The target was the bacterial ribosome-associated translation inhibitor RaiA.

Target sequence: MEMRISARHFELDSAIKSYAEKRLGDIDKYFNRITDAELILTKENYRYTAELILSVPQRKLMAKATDDELTVALDMLSTKIEAQLSKFKEKLKNHRP

Starting antibody Fv, numbered sequentially along each chain: VH: EVKLEESGGGLVQPGGSMKLSCAASGFDFSLYRMDWVRQSPEKGLEWVAEINAKLVGGAIHYAESVKGRFTVSRDDSKSSVYLQMNSLRAEDTGIYYCSGRSLGYWGQGTLVTVSA VL: QVVLTQSPGIMSASPGEKVTITCSASSSLNYMYWFQQKPGTSPKLWIYSTSNLFSGVPARFRGSGSGTSYSLTISRMEAEDAATYYCQQSTYMPLTFGGGTKLEIK

Structure prediction before any mutation:
């Protein structure tokens, strides 16, 4: 799946895009019904916030991580979204007739 | 296994110079910021300098107490970071740690003693 | 620069006791880091982003706080927890550390 990546308050370099795609590109393995993915990277002062918004059946999942190092914020974000997808996947199993 | 190994410390007279080195392995060095942090009984832990990954622009920052005297650099091909210290003062005495990935990885430290 | 004030500077605790170490900041922060250091060794990242335990850190540790007030809590003191603990902030340049809290076992 293709992930849209945008940056606020800093220039989005192709190397940053490649890292984000590498770090977050495997979320399809967790849950194959993701229909849209948007990654928003924001720099404010001496820190970076990475926010991922996923469209899944009937809702959006959102995870956010902040660190003074962009690559670490992305690493943390990957861990958080994997946990949320795992939890969402369990809820779908429990609600099936 | 992550390893950071500092070297180059020792005894130096005030006004002297010294270059510290830090060799890294076990992680993708080029993707992460590297820091120098020093420790002394008088001042505790004190951040000295950072050098960011080229990926995010490679910005370099120094503590005010060392600005103009110290120079940090990195060589991604050797997975190494360096601290060139000039015009050394007694207050620069301490254990110097190399640290990486938002202070998540630390070396063992190298002792720098600035004394007449 | 942001001054981090740790309290207490030194404390003792018996095995099984609840321990709380505090860190006050001179300016409002977004998150706090905590480090553990034992004599003769380098600092180790212990808690990151206020409340997340670093890899290998026992579940009896907890980090909390916001704004200008942060804490590290040990639910049940064990002998191996005797160490000096430092708080550290990266919200504002330059990066600054607290003065440390030396935690001893009784």
């Amino acid at each position: 799946m293709e992930m849209r990546i945008s940056a606020r308050h800093f220039e989005l370099d192709s190397a940053i895009k490649s890292y984000a795609e590498k770090r977050l590109g495997d979320i399809d393995k967790y849950f194959n019904r993701i229909t849209d993915a948007e990654l928003i990277l924001t720099k404010e002062n001496y820190r970076y916030t990475a926010e991922l918004i996923l469209s899944v059946p009937q809702r959006k999942l959102m995870a956010k991580a902040t660190d003074d190092e962009l690559t670490v914020a992305l690493d943390m974000l990957s861990t958080k979204i994997e946990a949320q997808l795992s939890k969402f996947k369990e809820k779908l199993k429990n609600h099936r007739p | 296994e992550v390893k950071l190994e500092e070297s180059g410390g020792g005894l130096v007279q005030p006004g002297g110079s010294m270059k510290l080195s830090c060799a890294a392995s076990g992680f993708d060095f080029s993707l992460y910021r590297m820091d120098w942090v020093r420790q002394s009984p008088e001042k505790g832990l004190e951040w000295v300098a950072e050098i960011n990954a080229k990926l995010v622009g490679g910005a370099i920052h120094y503590a005010e107490s060392v600005k103009g005297r110290f120079t940090v650099s990195r060589d991604d091909s050797k997975s190494s970071v360096y601290l060139q210290m000039n015009s050394l003062r007694a207050e620069d005495t301490g254990i110097y740690y190399c640290s990486g990935r938002s202070l998540g990885y630390w070396g063992q430290g190298t002792l720098v003693t600035v004394s007449a | 620069q942001v001054v981090l004030t740790q309290s207490p500077g030194i404390m003792s605790a018996s095995p099984g006791e609840k321990v709380t170490i505090t860190c006050s900041a001179s300016s409002s922060l977004n998150y706090m880091y905590w480090f553990q250091q034992k004599p003769g060794t380098s600092p180790k990242l212990w808690i990151y982003s206020t409340s997340n335990l670093f890899s290998g850190v026992p579940a009896r540790f907890r980090g909390s706080g916001s704004g200008t007030s942060y804490s590290l809590t040990i639910s049940r003191m064990e002998a191996e927890d005797a160490a000096t603990y430092y708080c550290q902030q990266s919200t504002y340049m330059p990066l600054t550390f607290g003065g440390g809290t030396k935690l001893e076992i009784k």

Every structure and binding outcome here was predicted from modeled complexes, not measured.

The first mutant combined heavy-chain Y32M and R33E, and the call was that predicted binding went far down. Heavy-chain Tyr32 had hydrogen-bonded to target Asp75, and heavy-chain Arg33 had formed a salt bridge with target Asp68. No reliable pose emerged. Repulsion between the new glutamate and that acidic loop was plausible, but neither replacement was tested alone.

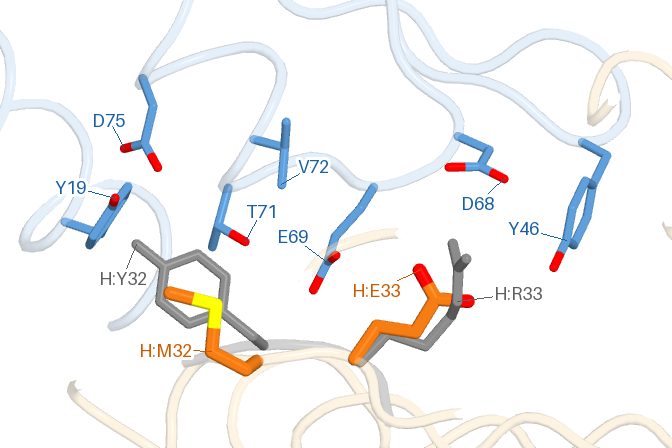
Heavy-chain Y32M and R33E are overlaid on the earlier pose, with old side chains gray, new ones orange, and target residues including Asp68, Glu69 and Asp75 blue. These views use one predicted model apiece and draw its polar contacts as dashes; the discussion ignores those that don't recur across predictions.

Had light-chain S49Y been adopted, the target would have been held about as tightly, by prediction. Serine had grazed target Thr66, whereas tyrosine hydrogen-bonded to target Thr66 and Asp67 and reached Met76. Light-chain Ser90 lost its hydrogen bond to target Asp68, perhaps offsetting the gain, and the replacement was dropped.

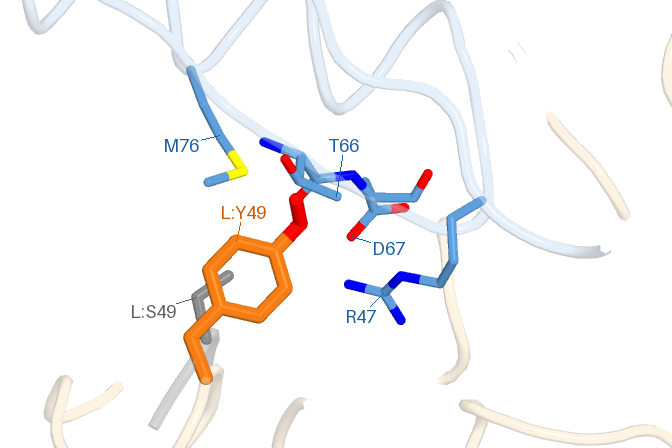
Light-chain S49Y is shown with target Arg47, Thr66, Asp67 and Met76.

Next came heavy-chain E50Y, and predicted affinity worsened. The CDR-H2 glutamate had rested against target Tyr46 and hydrogen-bonded to it, but tyrosine hardly made contact. An aromatic ring was apparently a poor substitute for that polar partner.

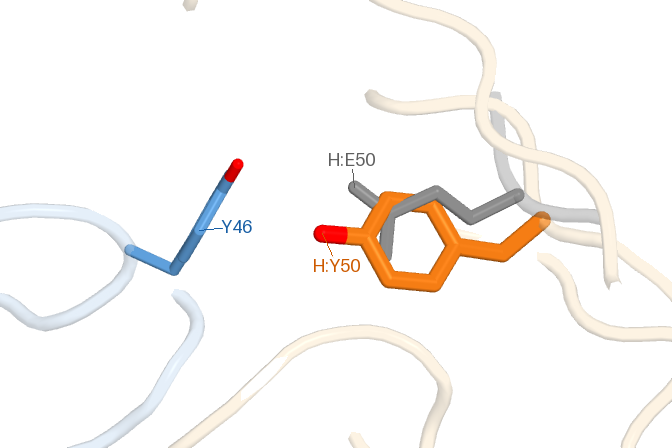
Heavy-chain E50Y is shown with target Tyr46.

Applied together, heavy-chain Y32H and S102N with light-chain Y31W and S49G were predicted to be detrimental. Histidine gave up the tyrosine's contacts with target Val72 and Asp75, and asparagine lacked the serine's side-chain hydrogen bond to target Glu69. Tryptophan still lay against target Arg47, while glycine made no lasting contact. The blame could not be divided.

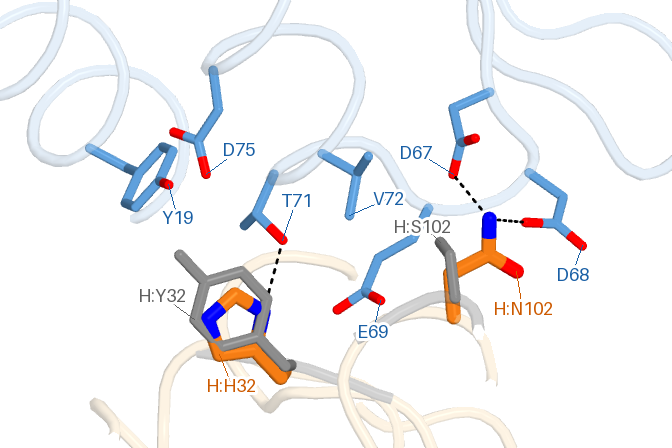
Heavy-chain S102N and Y32H appear with target Asp67, Asp68, Glu69 and Asp75.

Summed up briefly, heavy-chain L31T and V56N with light-chain Y48N and L95D were predicted to be far worse. The original side chains had covered target Tyr19, Leu70, Met76 and Tyr46, respectively. The mutant could not be placed reliably, probably because polar replacements stripped hydrophobic contact from across the interface.

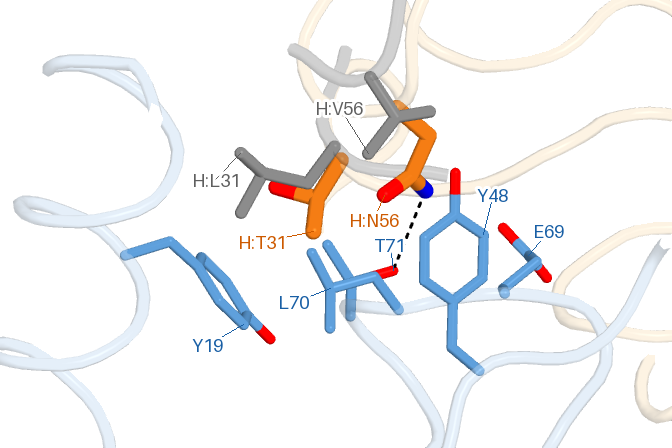
Heavy-chain L31T and V56N appear with target Tyr19, Leu70 and Thr71.

By prediction, heavy-chain R101Y with light-chain N30D left binding about the same. Tyrosine traded the arginine's salt bridge with target Asp75 for a hydrogen bond and packing, while aspartate gained a salt bridge with target Arg47. The effects may have canceled, and neither replacement was kept.

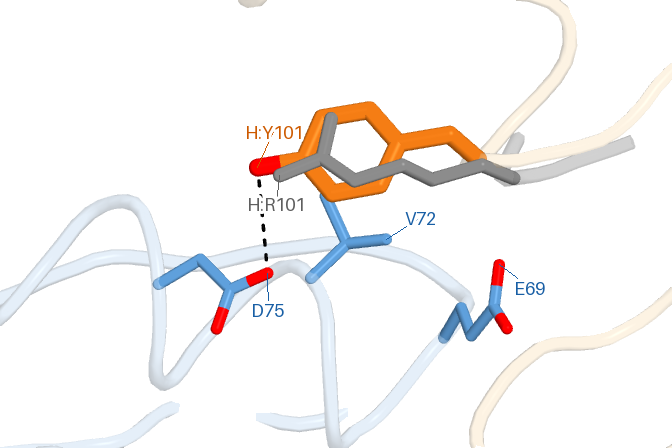
Heavy-chain R101Y is shown with target Glu69, Val72 and Asp75.

For heavy-chain L31F and S102Y, the call was a steep fall in predicted binding. The leucine had leaned on target Tyr19, and the CDR-H3 serine had hydrogen-bonded to target Asp67, Asp68 and Glu69. A ring might have crowded that loop, though there was no dependable pose to confirm it.

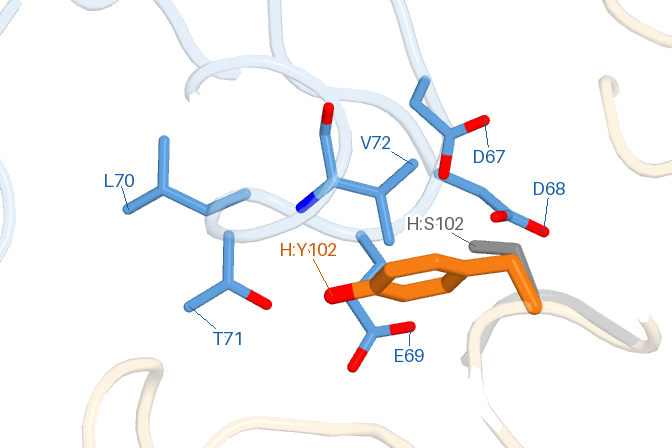
Heavy-chain S102Y is overlaid on the earlier pose beside target Asp67 through Val72.

With heavy-chain E50F and light-chain M93L, the target was expected to be held more weakly. Both original residues had contacted target Tyr46, and the new pose was uncertain. Phenylalanine could not supply the glutamate's hydrogen bond, which made it the likelier culprit given heavy-chain E50Y.

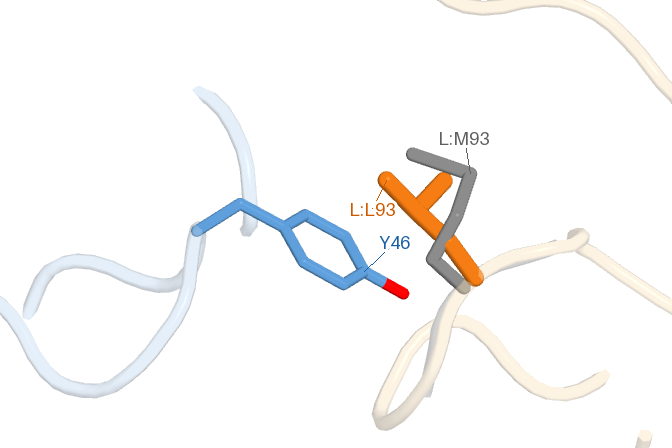
Light-chain M93L is shown with target Tyr46.

Light-chain Y31D was tried alone, and predicted affinity improved. The CDR-L1 tyrosine had lain against target Arg47 and Thr66, whereas aspartate formed a salt bridge with Arg47. Light-chain Asn30 and Tyr33 also settled against that arginine, and light-chain Thr91 gained a backbone hydrogen bond with target Tyr46. Matching the charge seemed to draw the neighboring loops in, and this mutant replaced the starting Fv as the working design.

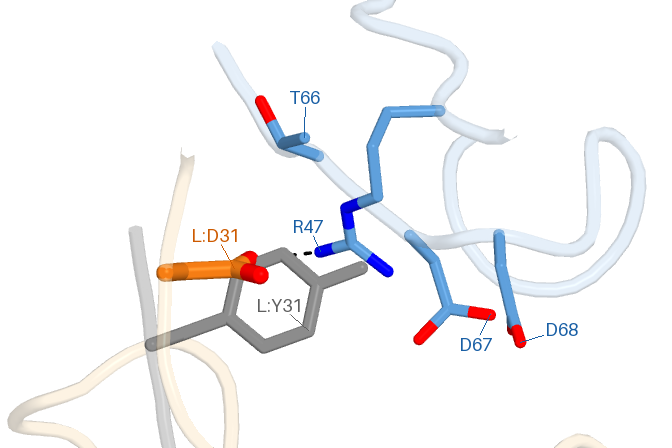
Light-chain Y31D appears with target Arg47, Thr66, Asp67 and Asp68.

Applied to that design, heavy-chain S102R was predicted to be severely detrimental. Arginine gained a salt bridge with target Asp67 but lost the serine's hydrogen bonds along the acidic loop, and light-chain packing around target Arg47 loosened. Fit apparently mattered more here than complementary charge.

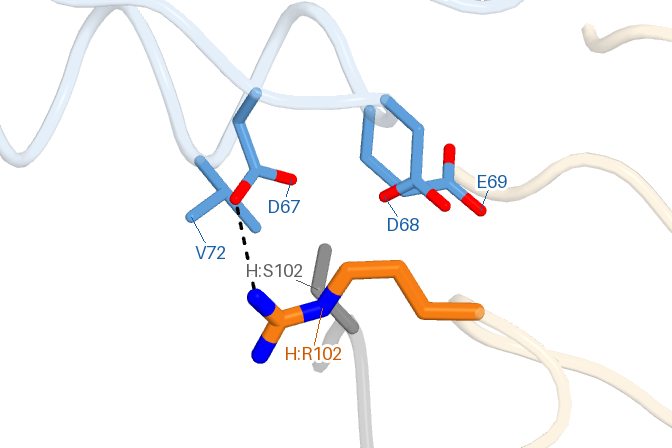
Heavy-chain S102R appears with target Asp67, Asp68, Glu69 and Val72.

My short verdict on heavy-chain L31F with S102F was far worse, as modeled. Phenylalanine had no hydroxyl to replace the serine's bonds to the target's acidic loop, and no trustworthy pose formed. This fitted a size limit at heavy-chain position 102, although the other replacement could have contributed.

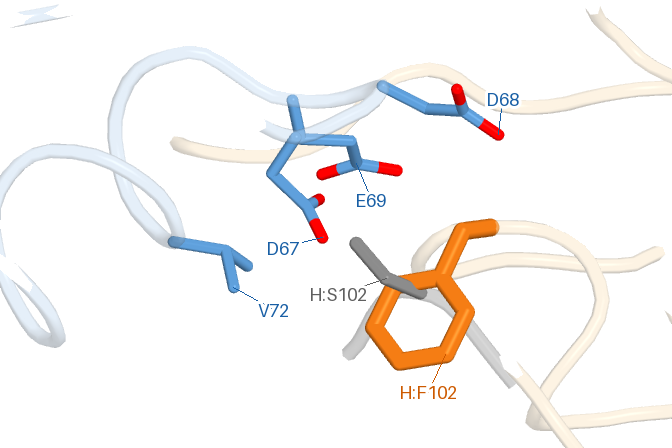
Heavy-chain S102F appears with target Asp67, Asp68, Glu69 and Val72.

In the next prediction, heavy-chain R33N and R101W made binding weaker. The arginines' salt bridges with target Asp68 and Asp75 disappeared, as did the hydrogen bond from heavy-chain Glu50 to target Tyr46. Tryptophan spread over target Val72, Asp75 and Met76, but that packing seemingly could not repay the losses.

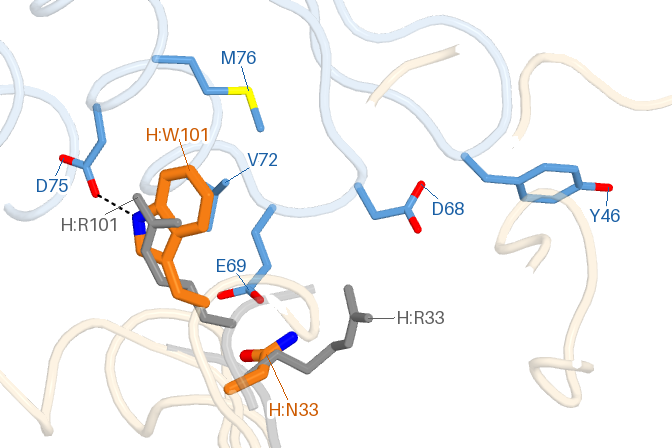
Heavy-chain R101W and R33N appear with target Asp68, Val72, Asp75 and Met76.

The call for heavy-chain S102Y with light-chain S49A, Y92T and L95G was that predicted binding dropped sharply. Light-chain Tyr92 and Leu95 had rested on target Asn45 and Tyr46, respectively. Trimming them while enlarging heavy-chain Ser102 plausibly disturbed both target loops, but the pose was too uncertain to tell.

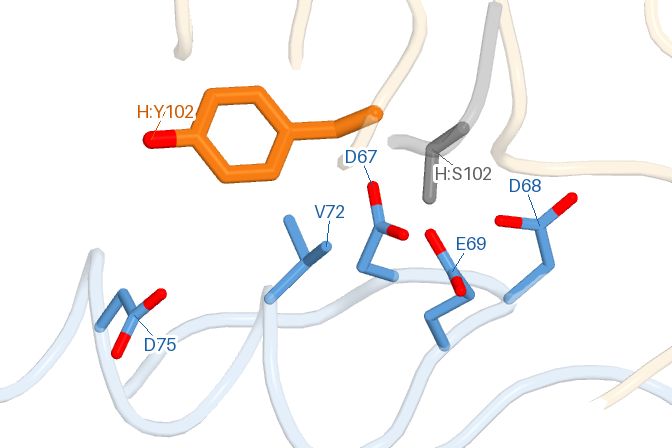
Heavy-chain S102Y appears with target Asp67, Asp68, Glu69, Val72 and Asp75.

With heavy-chain Y32L and light-chain M93L, the target was expected to be held more tightly. The heavy-chain leucine only brushed target Glu69, Thr71 and Val72 and lost the hydrogen bond to Asp75, while the light-chain leucine kept methionine's contact with target Tyr46. Heavy-chain Val56 regained contact with target Leu70, but the contacts did not really explain the gain. Both replacements entered the working design.

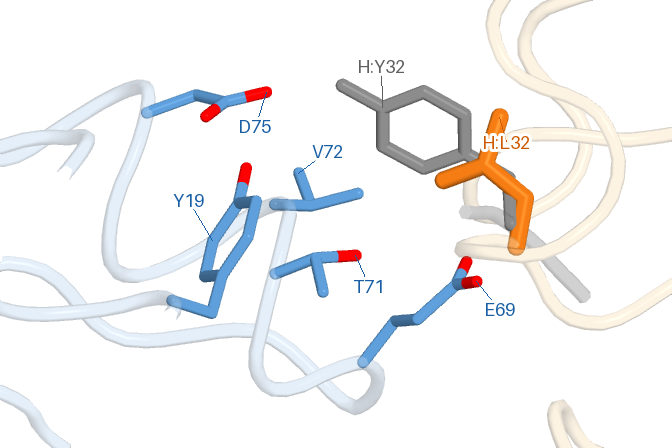
Heavy-chain Y32L appears with target Glu69, Thr71, Val72 and Asp75.

Light-chain T91Y and Y92N followed, and predicted affinity worsened. The new CDR-L3 tyrosine kept the backbone bond to target Tyr46 and added contacts with Glu44, Asn45 and Arg47. Asparagine exchanged ring packing against target Asn45 for a hydrogen bond. Losing that packing may have mattered, but the contacts gave no clear cause.

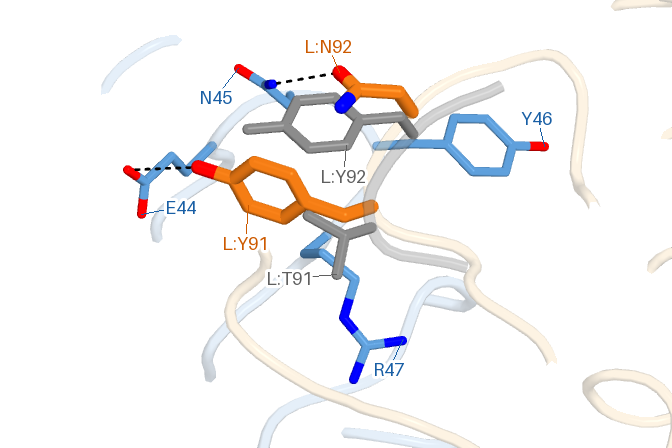
Light-chain T91Y and Y92N appear with target Glu44 through Arg47.

Applied together, heavy-chain L32Y and N52D with light-chain N30S and M32I were predicted to be beneficial. The restored tyrosine recovered its packing and its hydrogen bond to target Asp75. The new serine only skimmed target Arg47, and the aspartate and isoleucine made no lasting target contact. Elsewhere, heavy-chain Arg33 and His61 gained hydrogen bonds to the target's Asp68 backbone and Tyr46, respectively, while heavy-chain Ser102 lost its bonds to target Glu69. No replacement could be credited alone, and all joined the working design.

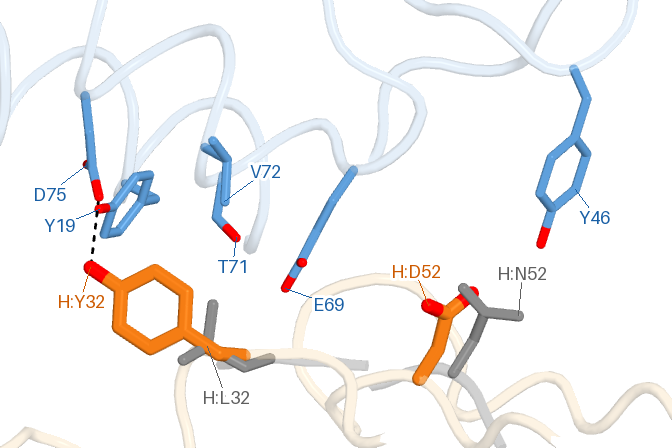
Heavy-chain L32Y and N52D appear with target Tyr46, Glu69, Val72 and Asp75.

Put briefly, light-chain D31N with T91S was predicted to be far worse. Asparagine lost the salt bridge with target Arg47, and serine lost the threonine's packing against target Asn45 and backbone bond to Tyr46. Together with light-chain Y31D, this suggested that the negative charge mattered, though the serine may have shared the blame.

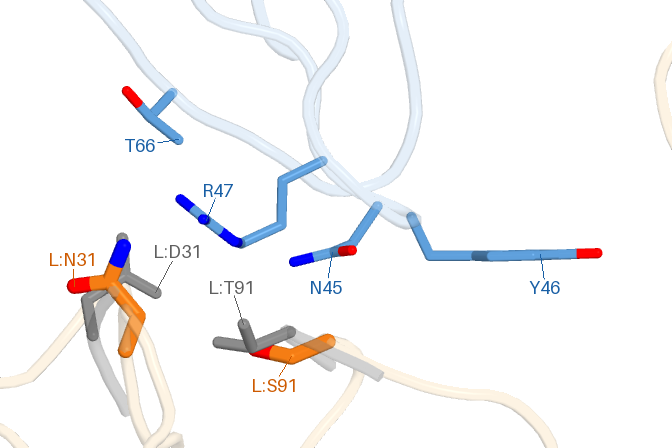
Light-chain T91S and D31N appear with target Asn45, Tyr46, Arg47 and Thr66.

The best design overall carried heavy-chain N52D and light-chain N30S, Y31D, M32I and M93L, with heavy-chain Tyr32 back in place. It was predicted to bind far better than the start, with a confidently modeled interface.

Final sequence: VH: EVKLEESGGGLVQPGGSMKLSCAASGFDFSLYRMDWVRQSPEKGLEWVAEIDAKLVGGAIHYAESVKGRFTVSRDDSKSSVYLQMNSLRAEDTGIYYCSGRSLGYWGQGTLVTVSA VL: QVVLTQSPGIMSASPGEKVTITCSASSSLSDIYWFQQKPGTSPKLWIYSTSNLFSGVPARFRGSGSGTSYSLTISRMEAEDAATYYCQQSTYLPLTFGGGTKLEIK

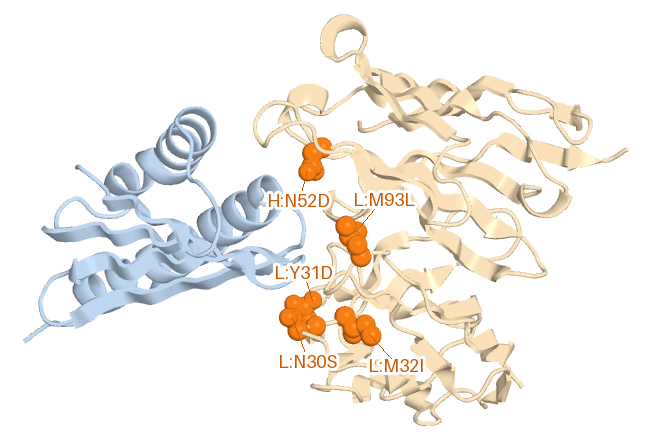
The whole final complex shows the target in pale blue, the binder in pale orange, and side chains differing from the start as orange spheres.

The predictions favored matching the target's local charges, with aspartate at light-chain position 31 for target Arg47 and arginine at heavy-chain position 33 for target Asp68. Heavy-chain Arg101 also paired with that aspartate in the final model, though tyrosine had been tolerated there in one combination. The acidic loop favored a small hydrogen-bonding serine at heavy-chain position 102, and every mutant with something larger there fared worse.

Around target Tyr46, the favored arrangement was polar heavy-chain Glu50 and His61 alongside hydrophobic light-chain Leu93 and Leu95. Heavy-chain Leu31, Tyr32, Leu55 and Val56 and light-chain Tyr48 covered the target's helices, although the ring at heavy-chain position 32 was not indispensable. The models argued against aromatics at heavy-chain position 50, making several hydrophobic contacts polar at once, and assuming that extra contacts meant tighter binding.